# How a small helical binder meets a nuclear transport factor 2 family protein

## The starting design and how it sits

The target is a nuclear transport factor 2 family protein from Phenylobacterium, possibly one domain of a longer chain. The binder is a minibinder of 71 residues. Every structure and every outcome described here comes from computation, and none has been measured in the laboratory.

Target sequence: MRRFILGAALALGCAMPAVAADAEDAAIVAQIERFFGAMRAQDTATLKAILVDDAALTAQRVRPEGVQLRRYVGREWADSVGGQPGLDERVWDPLVMRRGPMAVVWAPYEFRLNGKTTHCGIDVFDMVKIEGAWRIAHLMWTQEPDGCAELKAPPKKR

Starting design: EDFSAEIEYLERYLQSDAPADMKWYYANLVISILDSEKELDRAEEVVKKNGLEDSQDVLDYVEERREKVRQ

Modelled complex:
């Protein structure tokens, strides 16, 4: 009788499924990246497919006199992207919090127009899974013209 | 350099029948890039030339940015 000894590759895999490998979290992040890719490409059909039909977009800015909010209709914004080349928004280190078909994503972002930075801030995505696809129900962001250096710095300990 | 293309697109957009909120959105982007390039006098000119001065928020933003530059 001959025994086959398979060399076990020891997976030093501390699988980190809660940190990196959750397939739903990866799908959510991929939809956000697809949304920004569509913005860069002026792909209004893809923007509208990712936004829910009644999605709103809300800008927040802190002024000396208080918090200022400006709200936009998501589909009108998506249509407007077709007429403006050079919109380039990028995020890093997205934090996903998910429960069933609902997720919230918190991510610092940088916005550029024709390769020139206009501002940075925080994006907050309200995500919903509808018919097997993650879509944006609402996007709120801070608009921080002086915030880029701080937001790009390593996180502070709390 | 001079952002003439961005300003020209904005001015055509402002003359269109686009929704007012979208006109404001793109005006804010152009003003923000002029601010980051230290062209605040030109940003004020864009606001006034294109009738954006009726939006006190736009004029207040430009003045806030000027005050910060002086510091």

The binder lays helix 2 across the middle of the target surface. From that helix, M22, Y25 and Y26 cover the target's Y72, W77, S80, Q84 and L87, while L29, S32 and I33 reach F111, K116 and T118. The N-terminal loop and helix 1 flank this core: F3 rests on the target's K116, and E6 hydrogen-bonds to N114. On the other side, helix 4 offers mostly charged side chains. D57 and E64 pair with the target's R70 and R63, and R65 and K68 pair with D146. The target therefore presents a partly greasy, partly aromatic centre with charged patches around it.

## The N-terminal loop and the start of helix 2

The first candidate carries F to Y at position 3, in the loop before helix 1. It scores far above the starting design and becomes the parent sequence. F3 packs against the target's K116, and Y3 does the same. The added hydroxyl probably suits the neighbourhood of a charged lysine better than a bare ring does, though this seems a modest cause for so large a gain. Elsewhere, the binder's D54 gains a salt bridge with R70 and L29 touches T118, while E6 loses L113 and M22 loses E76.

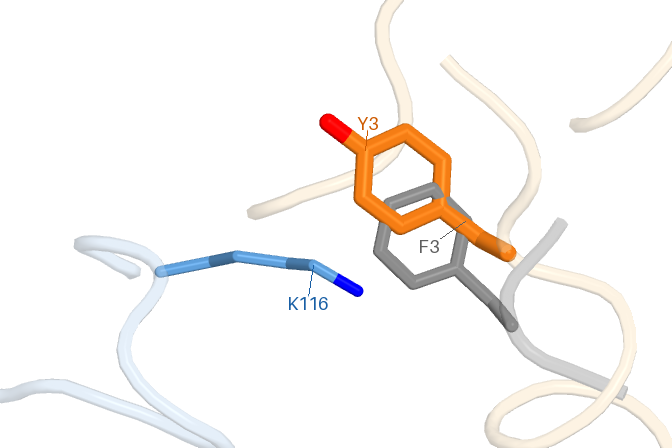
F to Y at position 3, with the old side chain in gray, the new one in orange and the target's K116 in blue. Here and below, any dashes link polar atoms that lie close in one sampled model; the discussion ignores those that don't recur across predictions.

The next candidate has Y to D at position 25, on helix 2. It scores above the parent sequence and replaces it. Y25 packs on the target's Y72 and W77 and hydrogen-bonds to W77. D25 gives up W77 altogether, but keeps its packing on Y72 and gains a hydrogen bond to it. A compact acid is likely a good partner for a tyrosine hydroxyl, and here that appears to outweigh the lost aromatic contact.

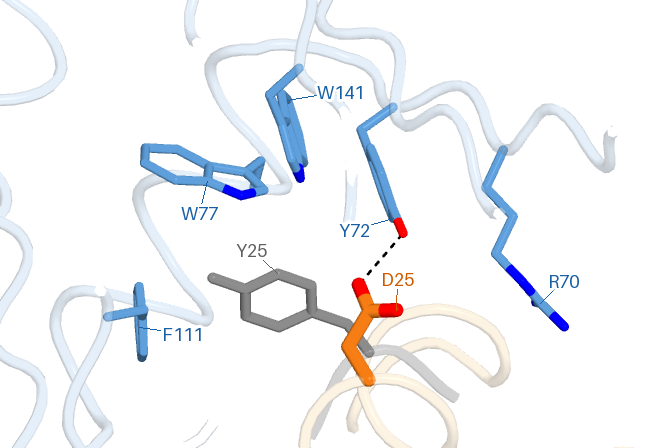
Y to D at position 25, shown with the target's R70, Y72, W77, F111 and W141.

## Helix 1 and the far end of helix 2

Now Y becomes H at position 13, on helix 1. This mutation is predicted to destabilize the complex severely, and the parent sequence stays. Both side chains pack on the target's Q84 and hydrogen-bond to it, so the direct contacts don't account for the drop. Histidine's smaller, more polar ring may simply fill the site less well. Two contacts from helix 4 also disappear: D57 with R63, and Y61 with P145.

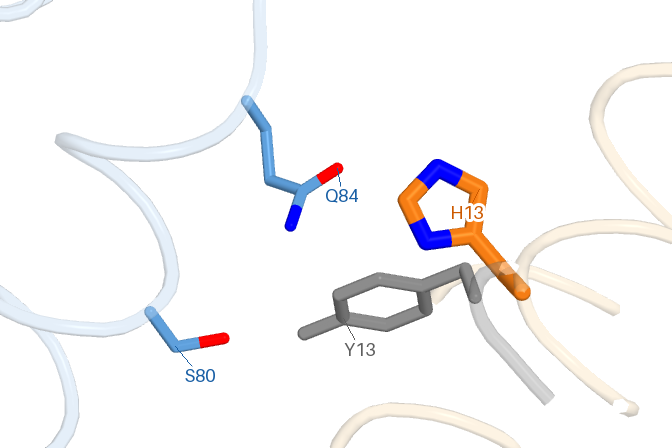
Y to H at position 13, shown with the target's S80 and Q84.

Another candidate combines Y to K at position 13 with I to V at position 33, near the far end of helix 2. It falls far below the parent sequence and is set aside. K13 swaps the tyrosine's contacts with Q84 for a hydrogen bond to S80. V33 still packs on the target's L113 and K116 but no longer reaches T118, plausibly because it is smaller than isoleucine. The pair was tried only together, so the loss can't be divided between them.

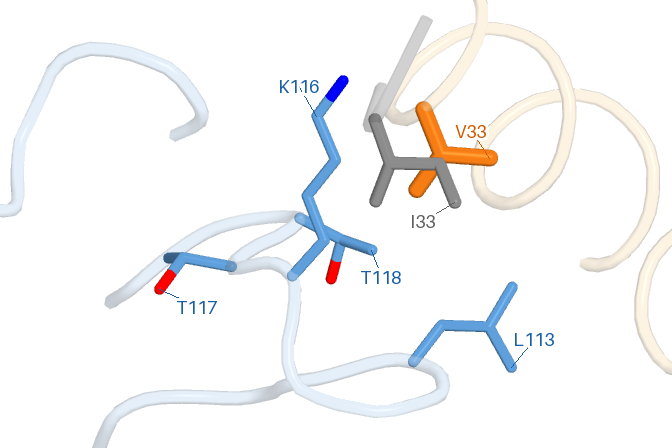
I to V at position 33, shown with the target's L113, K116, T117 and T118.

At the same position, I to R is tried alone. It scores far below the parent sequence, which is retained. R33 keeps the packing on L113, K116 and T118, and its backbone even gains a hydrogen bond to K116. What it also brings is a positive charge close to that lysine, and repulsion between the two is the likely problem.

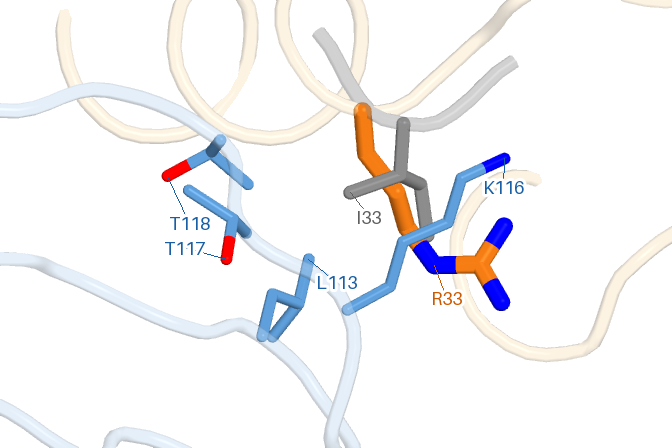
I to R at position 33, shown with the target's L113, K116, T117 and T118.

## Helix 4 and its neighbours on helix 2

On helix 4, K changes to L at position 68. The candidate scores level with the parent sequence, which is kept. K68 forms a salt bridge with the target's D146, whereas L68 makes only slight contact there. Since losing the charge pair costs nothing overall, that salt bridge probably contributes little to the predicted binding.

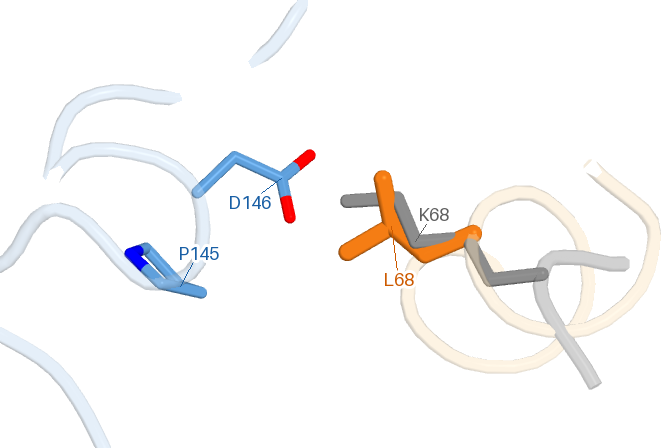
K to L at position 68, shown with the target's P145 and D146.

A double candidate pairs I to H at position 33 with E to Y at position 64, on helix 4. It ranks far below the parent sequence and is dropped. H33 holds on to L113 and T118 but loses K116. Y64 gives up the glutamate's salt bridge with the target's R63, packing on P64 and hydrogen-bonding to D146 instead. Replacing a greasy side chain with a more polar one at 33 may hurt, but the change at 64 could be equally responsible.

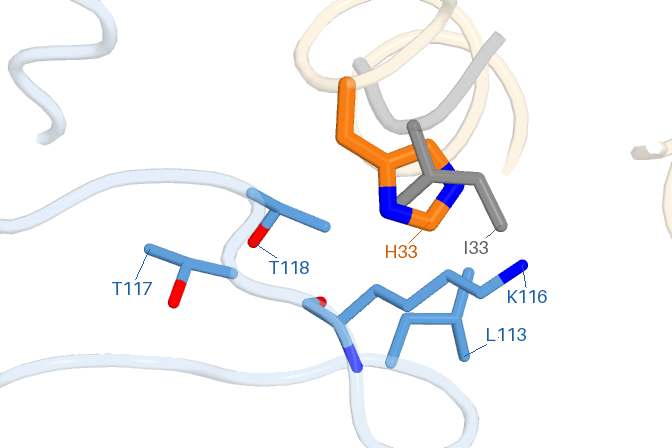
I to H at position 33, shown with the target's L113, K116, T117 and T118.

Position 25 returns with D to K. The candidate scores below the parent sequence and is not carried forward. K25 still packs on the target's Y72, but the hydrogen bond made by D25 is gone. That missing bond is the simplest explanation, and it fits the earlier result with the acid at this site.

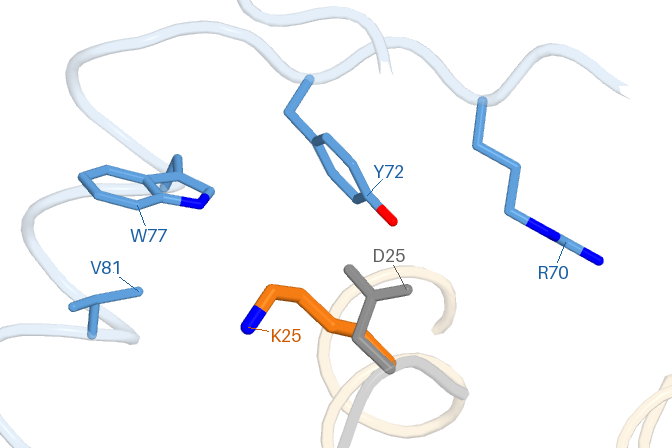
D to K at position 25, shown with the target's R70, Y72, W77 and V81.

## Helix 1 against the centre of helix 2

The next candidate joins E to Q at position 6 with Y to H at position 13, both on helix 1. It is predicted to destabilize the complex by a wide margin, so the parent sequence stands. E6 hydrogen-bonds to the target's N114; Q6 turns to the backbone of L113 and packs on K116. H13 has little left of the tyrosine's contact with Q84. The histidine alone already scored far below the parent sequence, so it may suffice to explain the result, and the glutamine's share stays unknown.

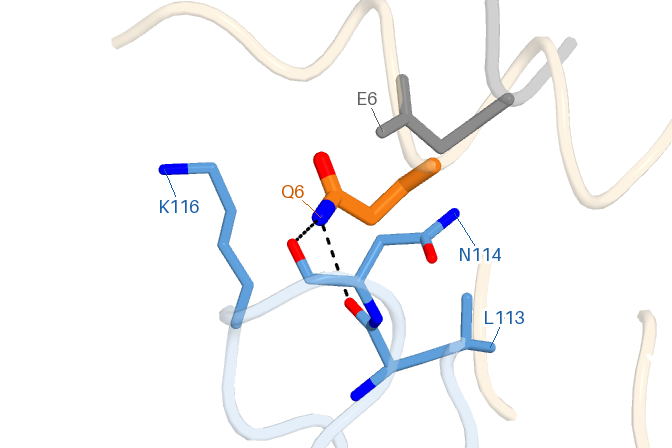
E to Q at position 6, shown with the target's L113, N114 and K116.

In the middle of helix 2, Y is replaced by H at position 26. The candidate ends up far below the parent sequence and goes no further. Both residues pack on the target's Q84, and H26 adds a hydrogen bond to it. The extra bond evidently doesn't compensate, perhaps because histidine offers a smaller and more polar surface than tyrosine.

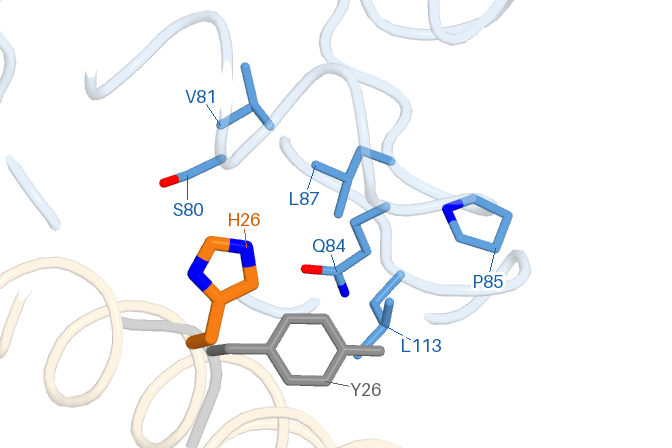
Y to H at position 26, shown with the target's S80, V81, Q84, P85, L87 and L113.

Two mutations then arrive together: Y to N at position 9, on helix 1, and L to Y at position 29, on helix 2. This candidate scores above the parent sequence and takes its place. N9 packs on the target's P85 just as Y9 did. Y29 keeps F111, gives up T118, and adds L87 and H119. The larger aromatic side chain probably covers more of this surface, but neither mutation was tested alone, so the credit remains shared.

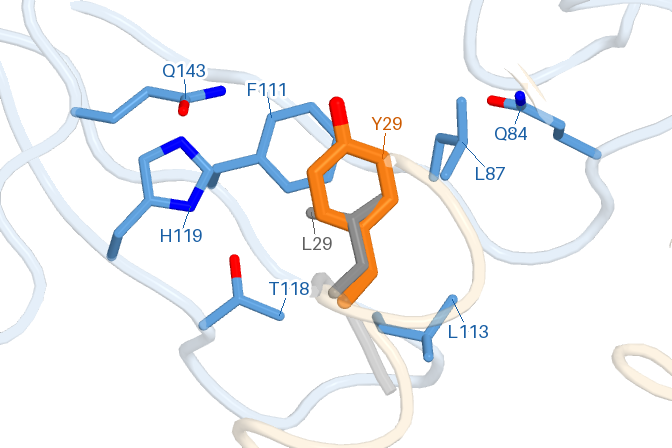
L to Y at position 29, shown with the target's Q84, L87, F111, L113, T118, H119 and Q143.

## Around S80 and Q84, and out to the arginines

Position 13 now changes from Y to F. The candidate is on a par with the parent sequence, which is kept. Y13 hydrogen-bonds to Q84 and to the backbone of S80; F13 loses both bonds but packs on S80, G83 and Q84. The aromatic bulk therefore seems to matter more here than the hydroxyl.

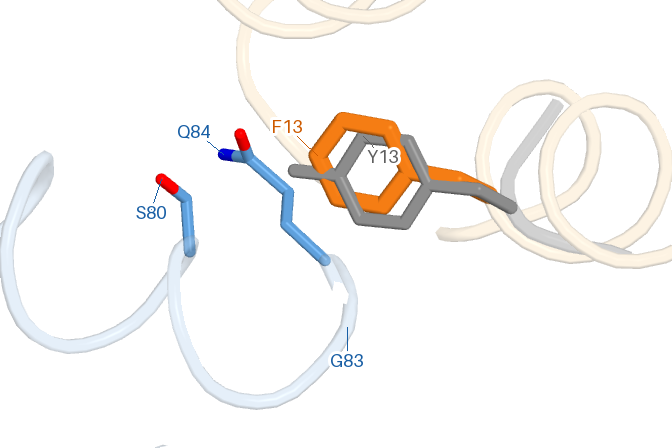
Y to F at position 13, shown with the target's S80, G83 and Q84.

N to E at position 28, on helix 2, also leaves the score essentially unchanged, and the parent sequence remains in place. N28 has no lasting contact with the target, while E28 forms a salt bridge with R61. The charges match, yet a single added pair appears to be worth little at this spot.

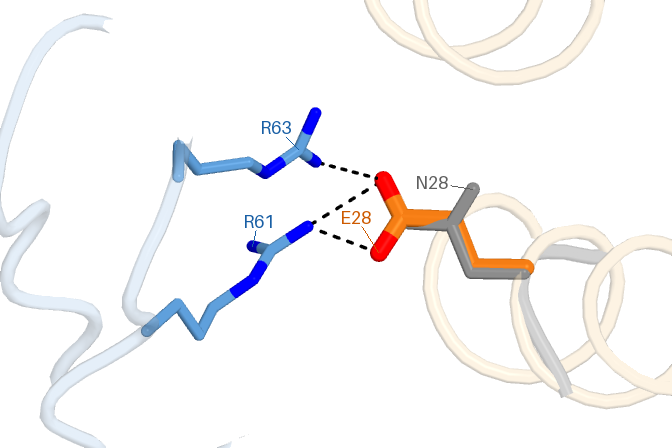
N to E at position 28, shown with the target's R61 and R63.

At position 22, near the start of helix 2, M gives way to F. The candidate neither gains nor loses appreciably, so it isn't adopted. F22 retains the packing on the target's Y72, W77 and S80, keeps the hydrogen bond from its own backbone to Q84, and adds contact with E76. With so much preserved, the similar score is unsurprising: either greasy side chain seems to suit the site.

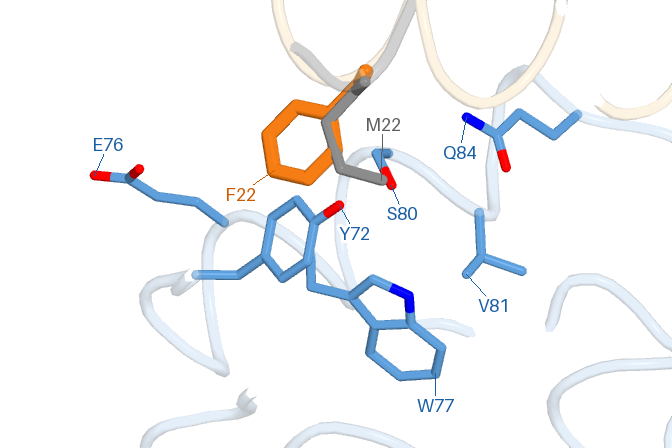
M to F at position 22, shown with the target's Y72, E76, W77, S80, V81 and Q84.

## The edges of the interface and the T118 contact

A further double candidate carries E to K at position 6 and K to F at position 68. It scores far below the parent sequence and is discarded. In the parent sequence, E6 packs on and hydrogen-bonds to the target's N114, and K68 pairs with D146. The prediction doesn't settle on a reliable arrangement for the new complex, so the replacement contacts can't be read. Because leucine at 68 was harmless, the reversed charge at 6 is the likelier culprit, but no candidate tests it alone.

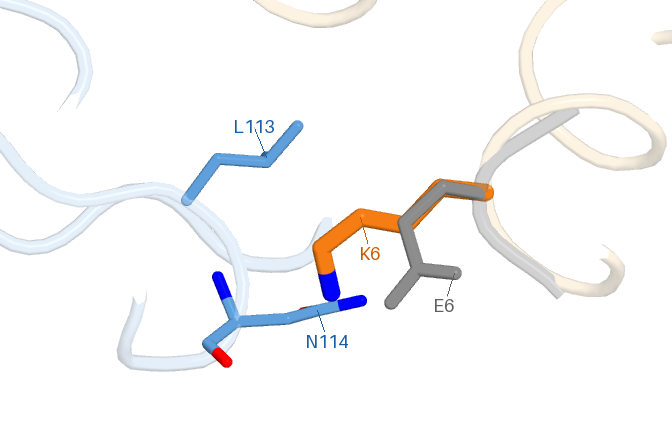
E to K at position 6, laid onto the pose of the earlier design and shown with the target's L113 and N114.

In the loop before helix 2, A changes to M at position 18. The candidate scores below the parent sequence and is not kept. A18 has no steady contact with the target, whereas M18 packs on S80. An added contact accompanies a poorer score, so the contacts don't explain the outcome; the bulkier side chain may be crowding the loop.

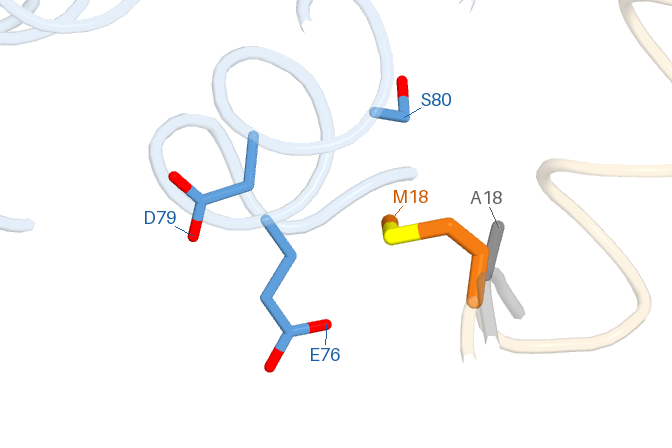
A to M at position 18, shown with the target's E76, D79 and S80.

S to A at position 32, on helix 2, is likewise predicted to destabilize the complex, and the parent sequence holds. Both side chains pack on the target's T118. Losing a small polar group beside a threonine may matter, but the shifts elsewhere are mixed: N9 gains a hydrogen bond to Q84 but loses P85, and Y13 loses its bond to the backbone of S80.

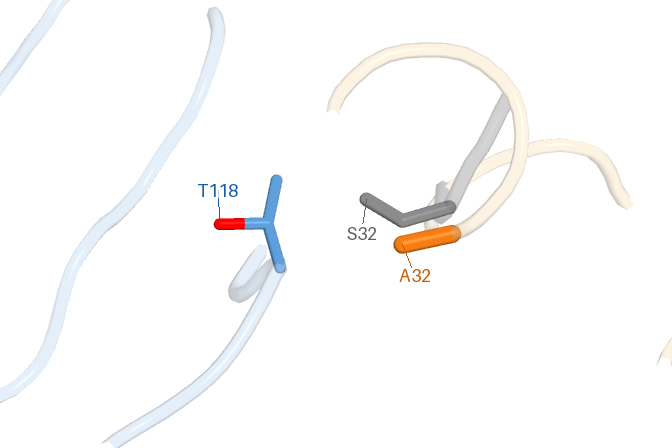
S to A at position 32, shown with the target's T118.

## The centre of helix 2

Position 26 is revisited with Y to R. The score drops far below that of the parent sequence, which stays. Y26 packs on the target's Q84, L87 and L113 and hydrogen-bonds to the backbone of P85. R26 packs on and hydrogen-bonds to Q84 but abandons the other three residues. A charged side chain is probably a poor substitute for an aromatic one beside two leucines.

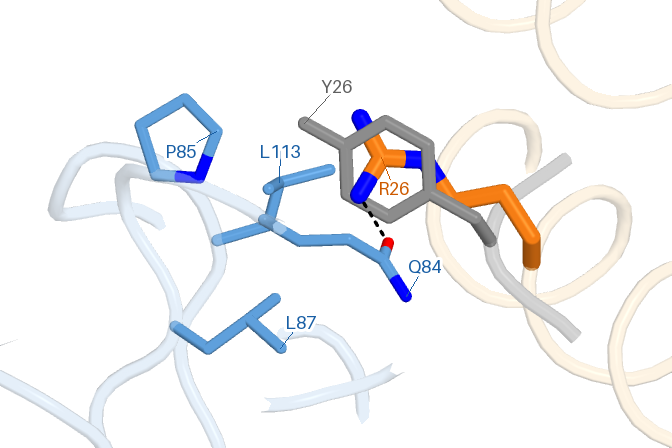
Y to R at position 26, shown with the target's Q84, P85, L87 and L113.

The last candidate combines M to W at position 22 with Y to H at position 29. It, too, lies far below the parent sequence and is rejected. W22 still packs on Y72, W77 and S80, but the hydrogen bond from the backbone at 22 to Q84 is lost. H29 keeps only F111, giving up L87 and H119. The smaller ring at 29 plausibly covers less of the target, though the tryptophan may share the blame.

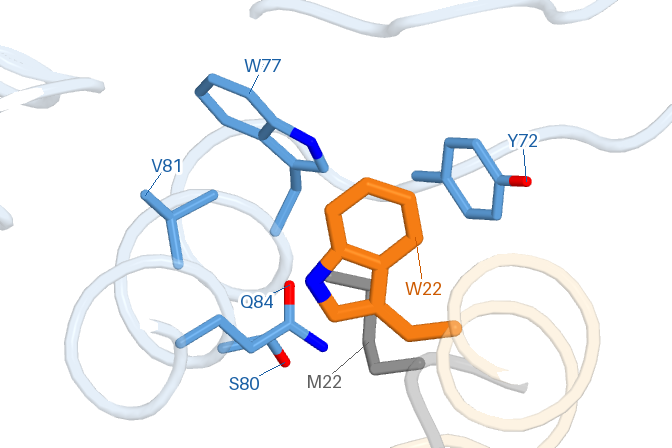
M to W at position 22, shown with the target's Y72, W77, S80, V81 and Q84.

## The best design

The best design is the candidate that introduced N9 and Y29. It differs from the starting design by Y3, N9, D25 and Y29, and it scores far above it.

Final design: EDYSAEIENLERYLQSDAPADMKWDYANYVISILDSEKELDRAEEVVKKNGLEDSQDVLDYVEERREKVRQ

Its modelled pose is a confident one. Helix 2 still forms the core, with M22, D25, Y26, Y29, S32 and I33 all touching the target. Y13 and N9 support it from helix 1, while E1, D21 and K68 form salt bridges with the target's K116, R70 and D146.

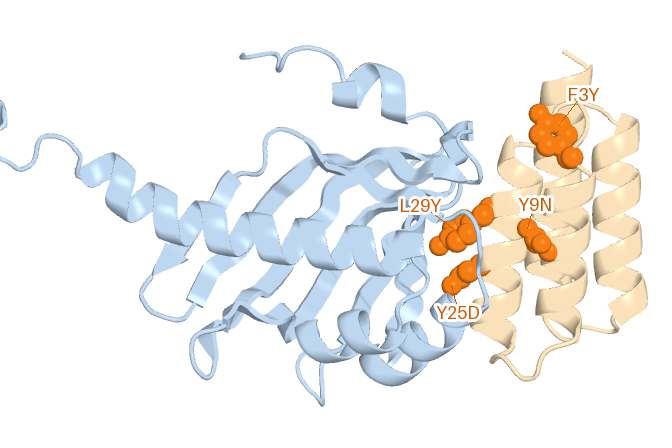
The whole final complex, with the target in pale blue, the binder in pale orange, and the side chains that differ from the starting design as orange spheres.

## What this target wants from a binder

The predictions favor a binder that covers the target's central surface with large, mostly aromatic side chains. Position 26 has the clearest demand: tyrosine serves well beside Q84, L87 and L113, and both histidine and arginine are far worse. Position 13 wants a full-sized aromatic ring, with tyrosine and phenylalanine interchangeable and histidine poor. Position 29 appears to favor tyrosine over leucine against L87, F111 and H119, although every test there came with a second mutation. Position 22 accepts methionine or phenylalanine.

Around that core, polarity and charge need to match the target locally. Position 25 favors an acid that can hydrogen-bond to Y72, over either tyrosine or lysine. Position 3 favors tyrosine over phenylalanine beside K116. Position 33 is best left as isoleucine: arginine, which brings positive charge near K116, is clearly poor, while valine and histidine failed only in combination with other changes. Serine is preferred to alanine at 32, and alanine to methionine at 18. Glutamate at 6 looks worth keeping, but that rests on double mutants alone.

Not every new contact pays. Adding a salt bridge to R61 from position 28, or losing the one to D146 from position 68, hardly changes the prediction. What to avoid, above all, is trading aromatic cover at the centre for a smaller or charged side chain, even one that gains a hydrogen bond.